# Nanobody variants against the GrpE protein

A tryptophan on a surface loop marks this site on GrpE from an uncultured bacterium. Every structure and outcome described here was computed, and none was measured experimentally.

Target sequence: MTTKDENQIENKNEDTNDFESLENEINELKNKEQEEIEWDFTKAVSELNLLKDSLARAQADYQNLLRRVERDKLDMWIYITSNVVLKILPFVDNLERLISVTPEDLQCGSLFEWIKSTYSGIIKTLESMWIKSYDSIWQEVDANLHEVMSQLPWKQWVIIQEFEKWYKLQDKIIRHAKVIVGNWEE

Starting nanobody (VHH): QVQLQQSGGGLVQAGGSLRLSCAASGRTLYRYYTGWFRQAPGKEREFVGGINWISDRTTYADSVRGRFTISRDDAKATVYLQMNSLKPEDTAVYYCATQILYLPSGSGGPYTIWGQGTQVTVSS

Co-folded model of the target and the binder:
């Protein structure tokens, strides 16, 4: 340490020392300015990366919200439509029953044909809304589709009478069928 | 008194077609639902399909869906079973049945009338 300074005595004058001291002060000021610039740039890059991350999260949240909104719209449509249709179905059942029990001597008029046409129109309208009904007579009972009201002597688990048809809206069961089944062997 | 008279049937080769008929005869016809059943030798009678007289909807067992078609003729009081793409497994005695809802006396329960049966044989 001291040896190195002793080997450098060739620039010994005080006039030379004044110039060297001023040059050192200038270099320190330059180093401070450079450090401040690098710190500001590092801070700016860090803030940019934070904003990029925040943007990416916001974009992901927006896409998730869009998916949730579309799902909620379908669920709401299914829920509302199912509830409204469920309240109307008993009248549709009554109209079918009225037609099925009309005496033969009353079946030969334009009134009866008009009633049947009205029933057909209601069924087609429900089908255009993706609402379908199914006949269950003489099929085996399915707990997912049928509600057993009572039993009569007939082949066990075969539906022999249907009071209400089952209906679905797309893939959702709106109403289970109300049925009578057999309770004995054939 | 209502009776069901079946016609059609017979022997056919695999891949062939037959049409069965089920005609209602008698005084009064309060028809609600007409169905077809079949019974192969040594097996239980099984539902094949049916038609609702009010709505014209048809229902088919899975084993015949797409191959069999049920239709009706109101003027003749007749239901038809059109059987296409027949297989040896379709060999059976075929029965029609009509469910009538009983109204005038207020007596309960549906009343079912059966046809006499017709043989269908599908050879390999």
């Amino acid at each position: 340490m001291t040896t190195k300074d002793e080997n450098q005595i060739e620039n010994k004058n005080e006039d030379t020392n004044d110039f060297e001291s001023l040059e050192n002060e200038i270099n320190e000021l330059k180093n401070k300015e450079q450090e401040e610039i690098e710190w500001d740039f590092t801070k700016a890059v860090s803030e940019l990366n934070l904003l990029k991350d925040s943007l990416a999260r916001a974009q992901a949240d927006y896409q998730n919200l869009l998916r949730r909104v579309e799902r909620d719209k379908l669920d709401m449509w299914i829920y509302i439509t199912s509830n409204v249709v469920l309240k109307i179905l008993p009248f549709v059942d009554n109209l079918e029953r009225l037609i099925s029990v009309t005496p033969e001597d009353l079946q030969c008029g334009s009134l009866f044909e008009w009633i049947k046409s009205t029933y057909s129109g209601i069924i087609k309208t429900l089908e255009s809304m993706w609402i379908k009904s199914y006949d269950s007579i003489w099929q085996e009972v399915d707990a997912n589709l049928h509600e057993v009201m009572s039993q009569l002597p007939w082949k066990q688990w075969v539906i022999i009478q249907e009071f209400e048809k089952w209906y679905k809206l797309q893939d959702k069961i709106i109403r289970h069928a109300k049925v009578i089944v057999g309770n004995w062997e054939e | 008194q209502v009776q069901l008279q079946q016609s059609g049937g017979g022997l056919v080769q695999a891949g062939g077609s037959l049409r069965l008929s089920c005609a209602a005869s008698g005084r009064t016809l309060y028809r609600y639902y007409t169905g077809w059943f079949r019974q192969a030798p040594g097996k239980e009678r099984e539902f094949v399909g049916g038609i609702n007289w009010i709505s014209d909807r048809t229902t088919y067992a899975d084993s015949v869906r797409g191959r069999f078609t049920i239709s009706r003729d109101d003027a003749k009081a007749t239901v038809y079973l059109q059987m296409n793409s027949l297989k040896p497994e379709d060999t059976a005695v075929y029965y029609c049945a009509t469910q009538i809802l009983y109204l005038p006396s207020g007596s309960g329960g549906p009343y079912t009338i059966w046809g006499q049966g017709t043989q269908v044989t599908v050879s390999s």

Residues are numbered sequentially along each chain, without antibody numbering. Initially, the binder's Y33, F37, F47, A97 and Q99 surrounded that tryptophan, the target's W138, while CDR2 reached toward an adjacent helix. A script chose the mutations, all in the binder, and each variant was compared with its parent, the best design up to that point.

## 1. Y33F and S55E

Y33F with S55E strongly underperformed in silico, and no reliable pose emerged. In the parent, Y33 of CDR1 lay against the target's D135, I137 and W138, while S55 of CDR2 grazed Y119 and D135. Losing the tyrosine hydroxyl or placing a negative charge near D135 could have been responsible.

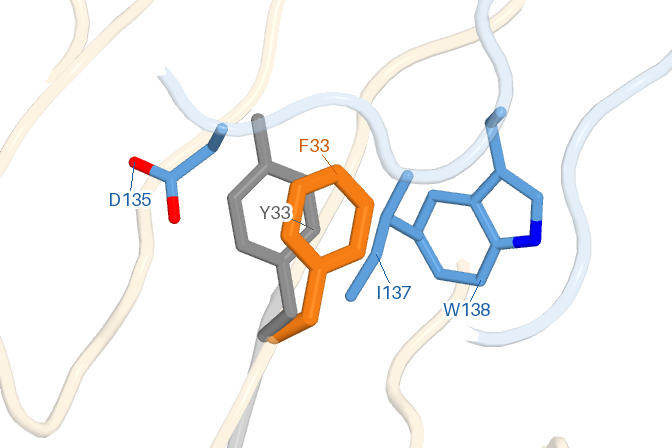
Y33F overlaid on the parent's pose near target D135, I137 and W138, with the old side chain gray, the new one orange and target residues blue. Throughout, dashed lines are the polar contacts of just the one model drawn; a bond that most other predictions lack is treated as absent in the text.

## 2. L29A and I54N

The pairing of L29A and I54N was predicted to be severely damaging, and the complex could not be placed with confidence. L29 in CDR1 had only brushed the target's E104, whereas I54 in CDR2 had nestled among E96, I99, S100 and Y119. A polar asparagine probably suited that partly hydrophobic patch poorly.

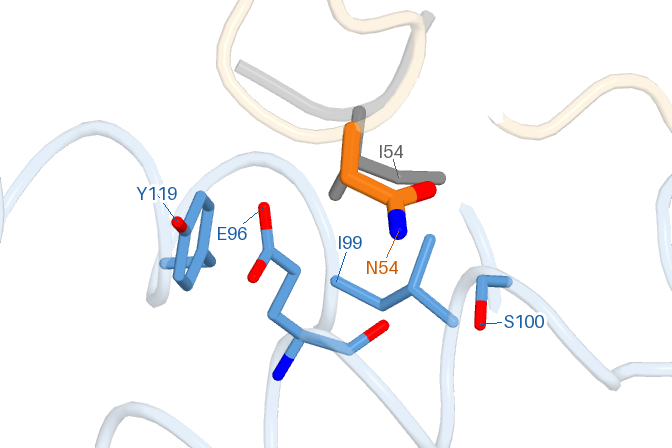
I54N overlaid on the parent's pose beside target E96, I99, S100 and Y119.

## 3. N52R and T98P

N52R plus T98P fell far below the parent in silico, with no dependable pose. N52 in CDR2 had hydrogen-bonded to the target's E96 and D135, and arginine, despite its complementary charge, may have been too long for that space. T98 had little contact with target W138, but proline could have distorted the base of CDR3.

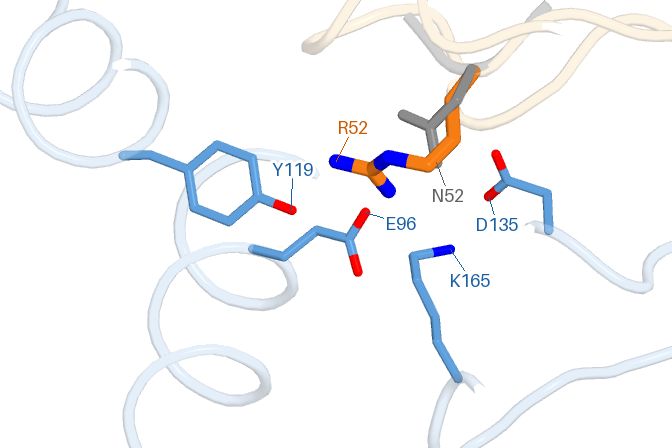
N52R overlaid on the parent's pose among target E96, Y119, D135 and K165.

## 4. T28I and Y33P

Heavy damage was predicted for T28I with Y33P, and the binder's placement became uncertain. T28 in CDR1 had merely skimmed the target's E104. Proline at 33 was the likelier cause, since it removed the aromatic ring from target D135, I137 and W138 and also constrained the backbone.

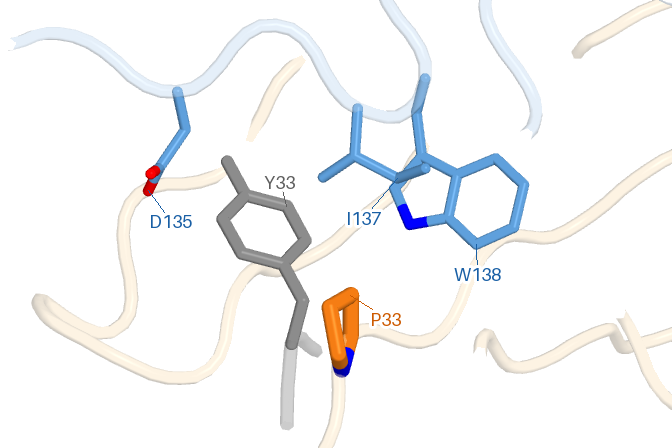
Y33P beside target D135, I137 and W138.

## 5. Y30I and L103F

Y30I and L103F were predicted to be tolerated, with essentially no change, and were not adopted. In CDR1, Y30 had lightly touched the target's T102 and Q107, whereas isoleucine settled against S100 and V101. In CDR3, phenylalanine lost the leucine's contact with target V101. The binder's Y32 also gained a hydrogen bond to target E96, so gains and losses may have cancelled.

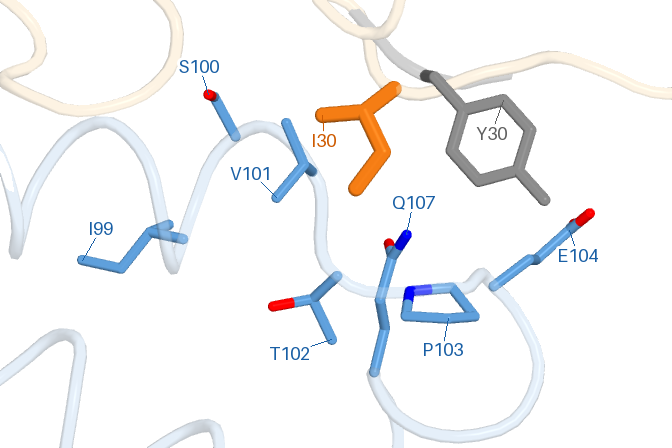
Y30I alongside the target segment I99 to E104 and Q107.

## 6. Y30R and N52Q

The variant carrying Y30R and N52Q underperformed badly in silico and yielded no trustworthy pose. Glutamine kept the amide of N52 but lengthened its reach, possibly misaligning the hydrogen bonds to the target's E96 and D135. Arginine also introduced a charge where Y30 had grazed target T102 and Q107, and the two effects could not be separated.

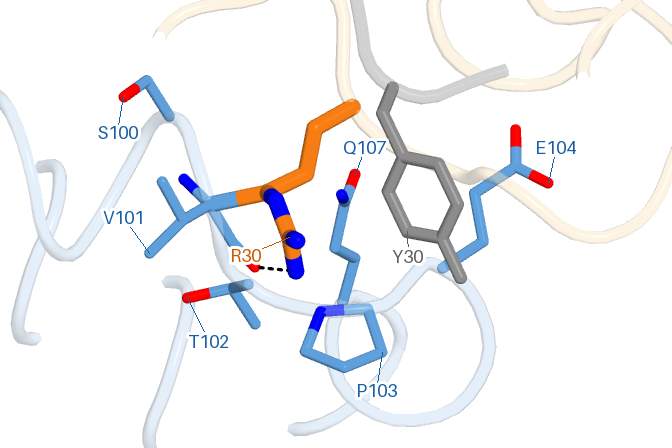
Y30R near the target segment S100 to E104 and Q107.

## 7. L103A and P110L

L103A combined with P110L was predicted to be highly damaging, leaving the pose unresolved. Both lay in CDR3, where L103 had rested on the target's V101 and P110 on Q161. Alanine offered less hydrophobic surface, and removing the proline may have loosened the loop.

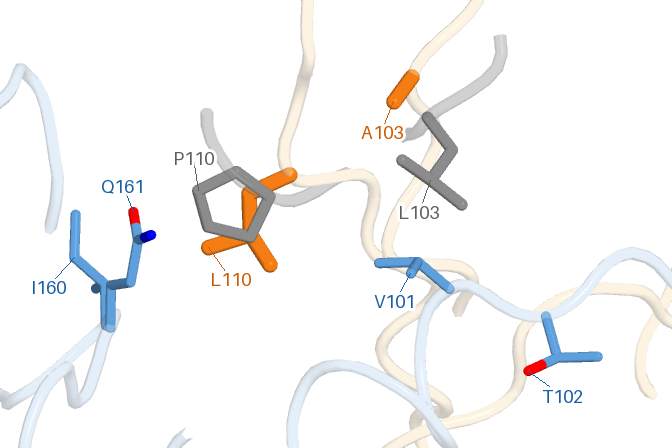
P110L and L103A with target V101, T102, I160 and Q161.

## 8. L101H and L103I

L101H with L103I outperformed the parent in silico and was carried forward. The binder's L101 in CDR3 had only grazed the target's S100 and V101, whereas histidine lay against R97 and S100 and hydrogen-bonded to S100. I103 preserved the contact with target V101, and the backbone of binder Y102 gained a hydrogen bond to target R97. A ring able to form hydrogen bonds plausibly suited this polar helix face, although neither mutation was tested alone.

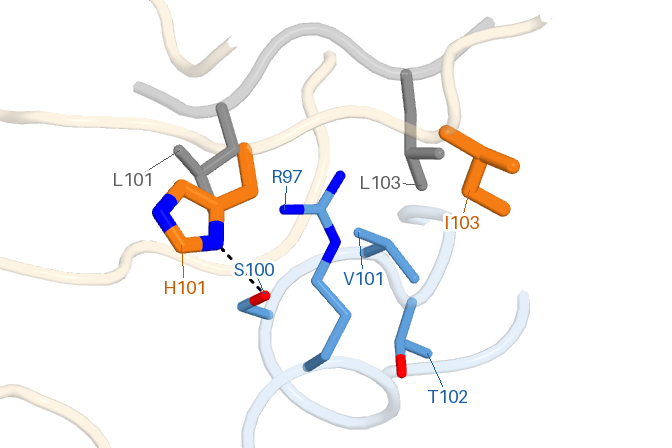
L101H and L103I against target R97, S100, V101 and T102.

## 9. Y30R and Y33W

A large predicted loss followed Y30R with Y33W, and no convincing pose was found. In the new parent, Y30 lay against the target's I99, S100, Q107 and F112 and shared a backbone hydrogen bond with T102. Arginine may have fitted these partly nonpolar surroundings poorly, while tryptophan at 33 may have crowded target D135, I137 and W138.

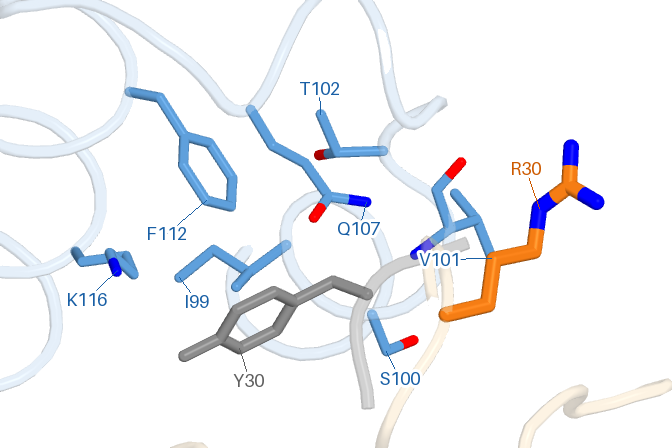
Y30R overlaid on the parent's pose near target I99 to T102, Q107, F112 and K116.

## 10. G109A and T112D

G109A and T112D were predicted to be advantageous, and this variant became the parent. Position 109 in CDR3 made no stable target contact before or after. Nearby, T112 had skimmed the target's W138, whereas aspartate pressed against it and hydrogen-bonded to W154, a plausible source of the gain because carboxylates readily accept a bond from an indole NH. The binder's R45 also gained hydrogen bonds to target Q156, although its R57 lost a salt bridge to target E127.

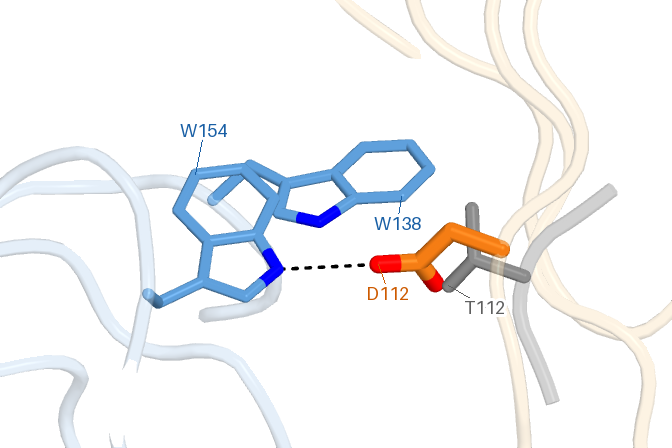
T112D with target W138 and W154.

## 11. T59D and G108E

T59D together with G108E underperformed by a wide margin in silico. In CDR2, T59 had brushed the target's D135 and Q139, and aspartate gained a hydrogen bond to Q139. In CDR3, however, glutamate lost the backbone hydrogen bond from G108 to target R97 and formed no lasting contact. The binder's R27 salt bridge to target E104 and its Y32 hydrogen bond to target E96 also disappeared, and these losses apparently outweighed the new bond.

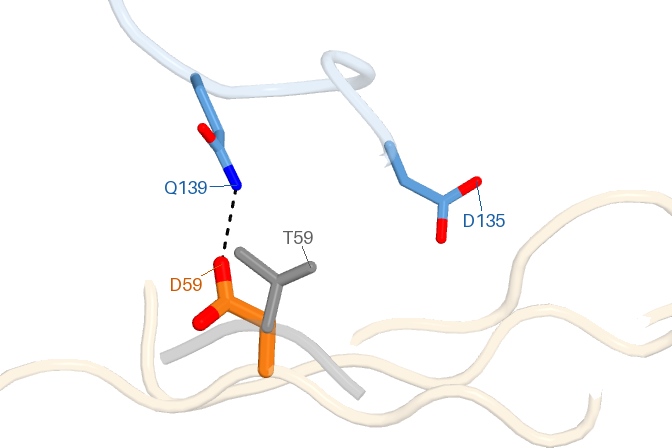
T59D beside target D135 and Q139.

## 12. T34A and R57Y

The prediction for T34A with R57Y was strongly damaging. Position 34 in CDR1 remained at the fringe of the target's W138. In this parent, R57 of CDR2 had hydrogen-bonded to target S133 and formed a salt bridge with D135, while tyrosine merely rested against I123, E127 and S133. The binder's Y32 also lost its hydrogen bonds to target E96 and K165, suggesting that added packing could not replace this polar network.

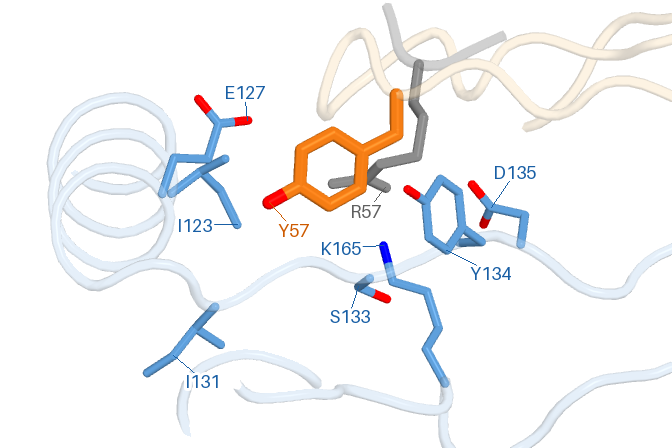
R57Y near target I123, E127, S133 and D135.

## 13. A97S and G108S

A97S plus G108S, both in CDR3, markedly underperformed in silico. Serine at 97 still touched the target's W138, but put a hydroxyl where a methyl group had met the ring. Serine at 108 lost the backbone hydrogen bond to target R97 and only grazed Q161. Either could have contributed, though the contacts did not readily explain so large a drop.

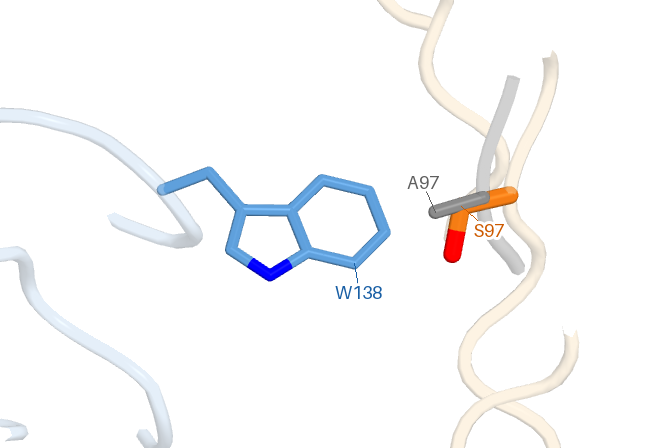
A97S against target W138.

## 14. I54A and I103V

I54A and I103V were jointly predicted to be very damaging. Alanine at 54 kept only faint contact with the target's E96, I99 and Y119 and lost S100, while valine at 103 no longer held target V101. CDR1 also lost contacts with target P103 and E104. Together with the I54N variant, this suggested that position 54 needed hydrophobic bulk.

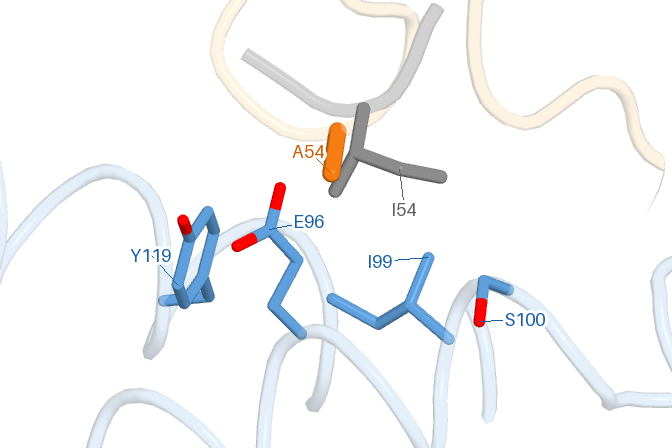
I54A facing target E96, I99, S100 and Y119.

## 15. Y32T and Y33W

With Y32T and Y33W, the design performed far worse in silico and lacked a credible pose. Y32 in CDR1 had hydrogen-bonded to the target's E96 and K165, which threonine was probably too short to reach. Tryptophan again replaced the tyrosine facing target D135, I137 and W138, and may have been too large there.

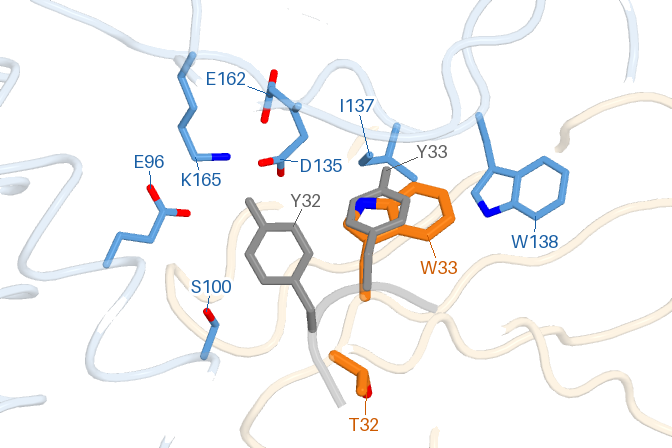
Y32T and Y33W near target E96, S100, D135, I137, W138 and K165.

## 16. L29S and G108Y

L29S with G108Y was predicted to be advantageous and was retained. In CDR1, position 29 exchanged contact with the target's E104 for contact with V101, and the backbone of binder T28 gained a hydrogen bond to target Q107. In CDR3, tyrosine replaced the glycine's backbone bond to target R97 with side-chain packing against R97 and V101. Its ring may have supplied a broad surface that glutamate and serine lacked, although the credit could not be divided between the two mutations.

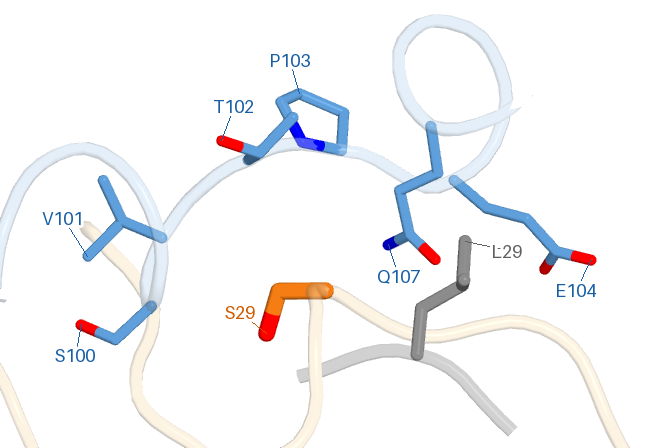
L29S beside the target segment S100 to E104 and Q107.

## Final design and target preferences

Variant 16 was the best overall. It carried L29S, L101H, L103I, G108Y, G109A and T112D, greatly outperformed the starting nanobody in silico, and had a confidently modelled interface.

Final sequence: QVQLQQSGGGLVQAGGSLRLSCAASGRTSYRYYTGWFRQAPGKEREFVGGINWISDRTTYADSVRGRFTISRDDAKATVYLQMNSLKPEDTAVYYCATQIHYIPSGSYAPYDIWGQGTQVTVSS

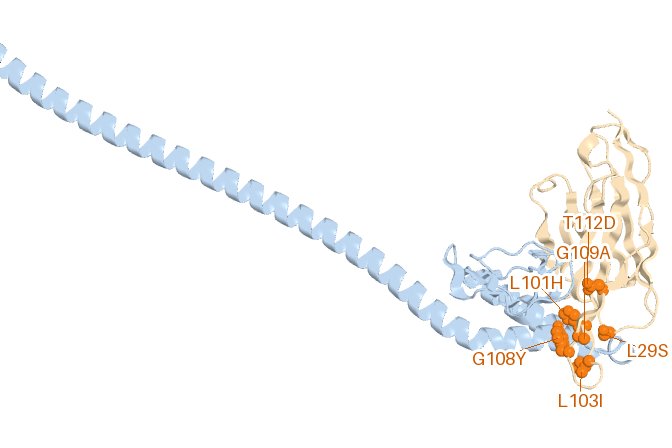
The final complex, with the target pale blue, the binder pale orange and side chains that differ from the start as orange spheres.

Because mutations came in pairs, individual preferences remained inferences. Around the target's W138, the predictions favored an enclosure formed by binder Y33, F37, F47, A97 and Q99, with aspartate at 112 alongside and W114 against target W154. On the polar surface, they favored binder Y32 bonding to target E96 and K165, a short amide at 52 bridging E96 and D135, and arginine at 57 near S133 and the neighboring acids.

Along the target's helix, the predictions favored a bulky aliphatic residue at binder position 54 against I99 and Y119, and an uncharged, largely hydrophobic one at 30. Histidine at 101 suited target S100, isoleucine at 103 covered V101, and tyrosine at 108 spanned R97 and V101. The changes they disfavored included replacing Y32, Y33 or R57, lengthening N52, shrinking positions 54 or 103, and placing arginine at 30 or glutamate or serine at 108.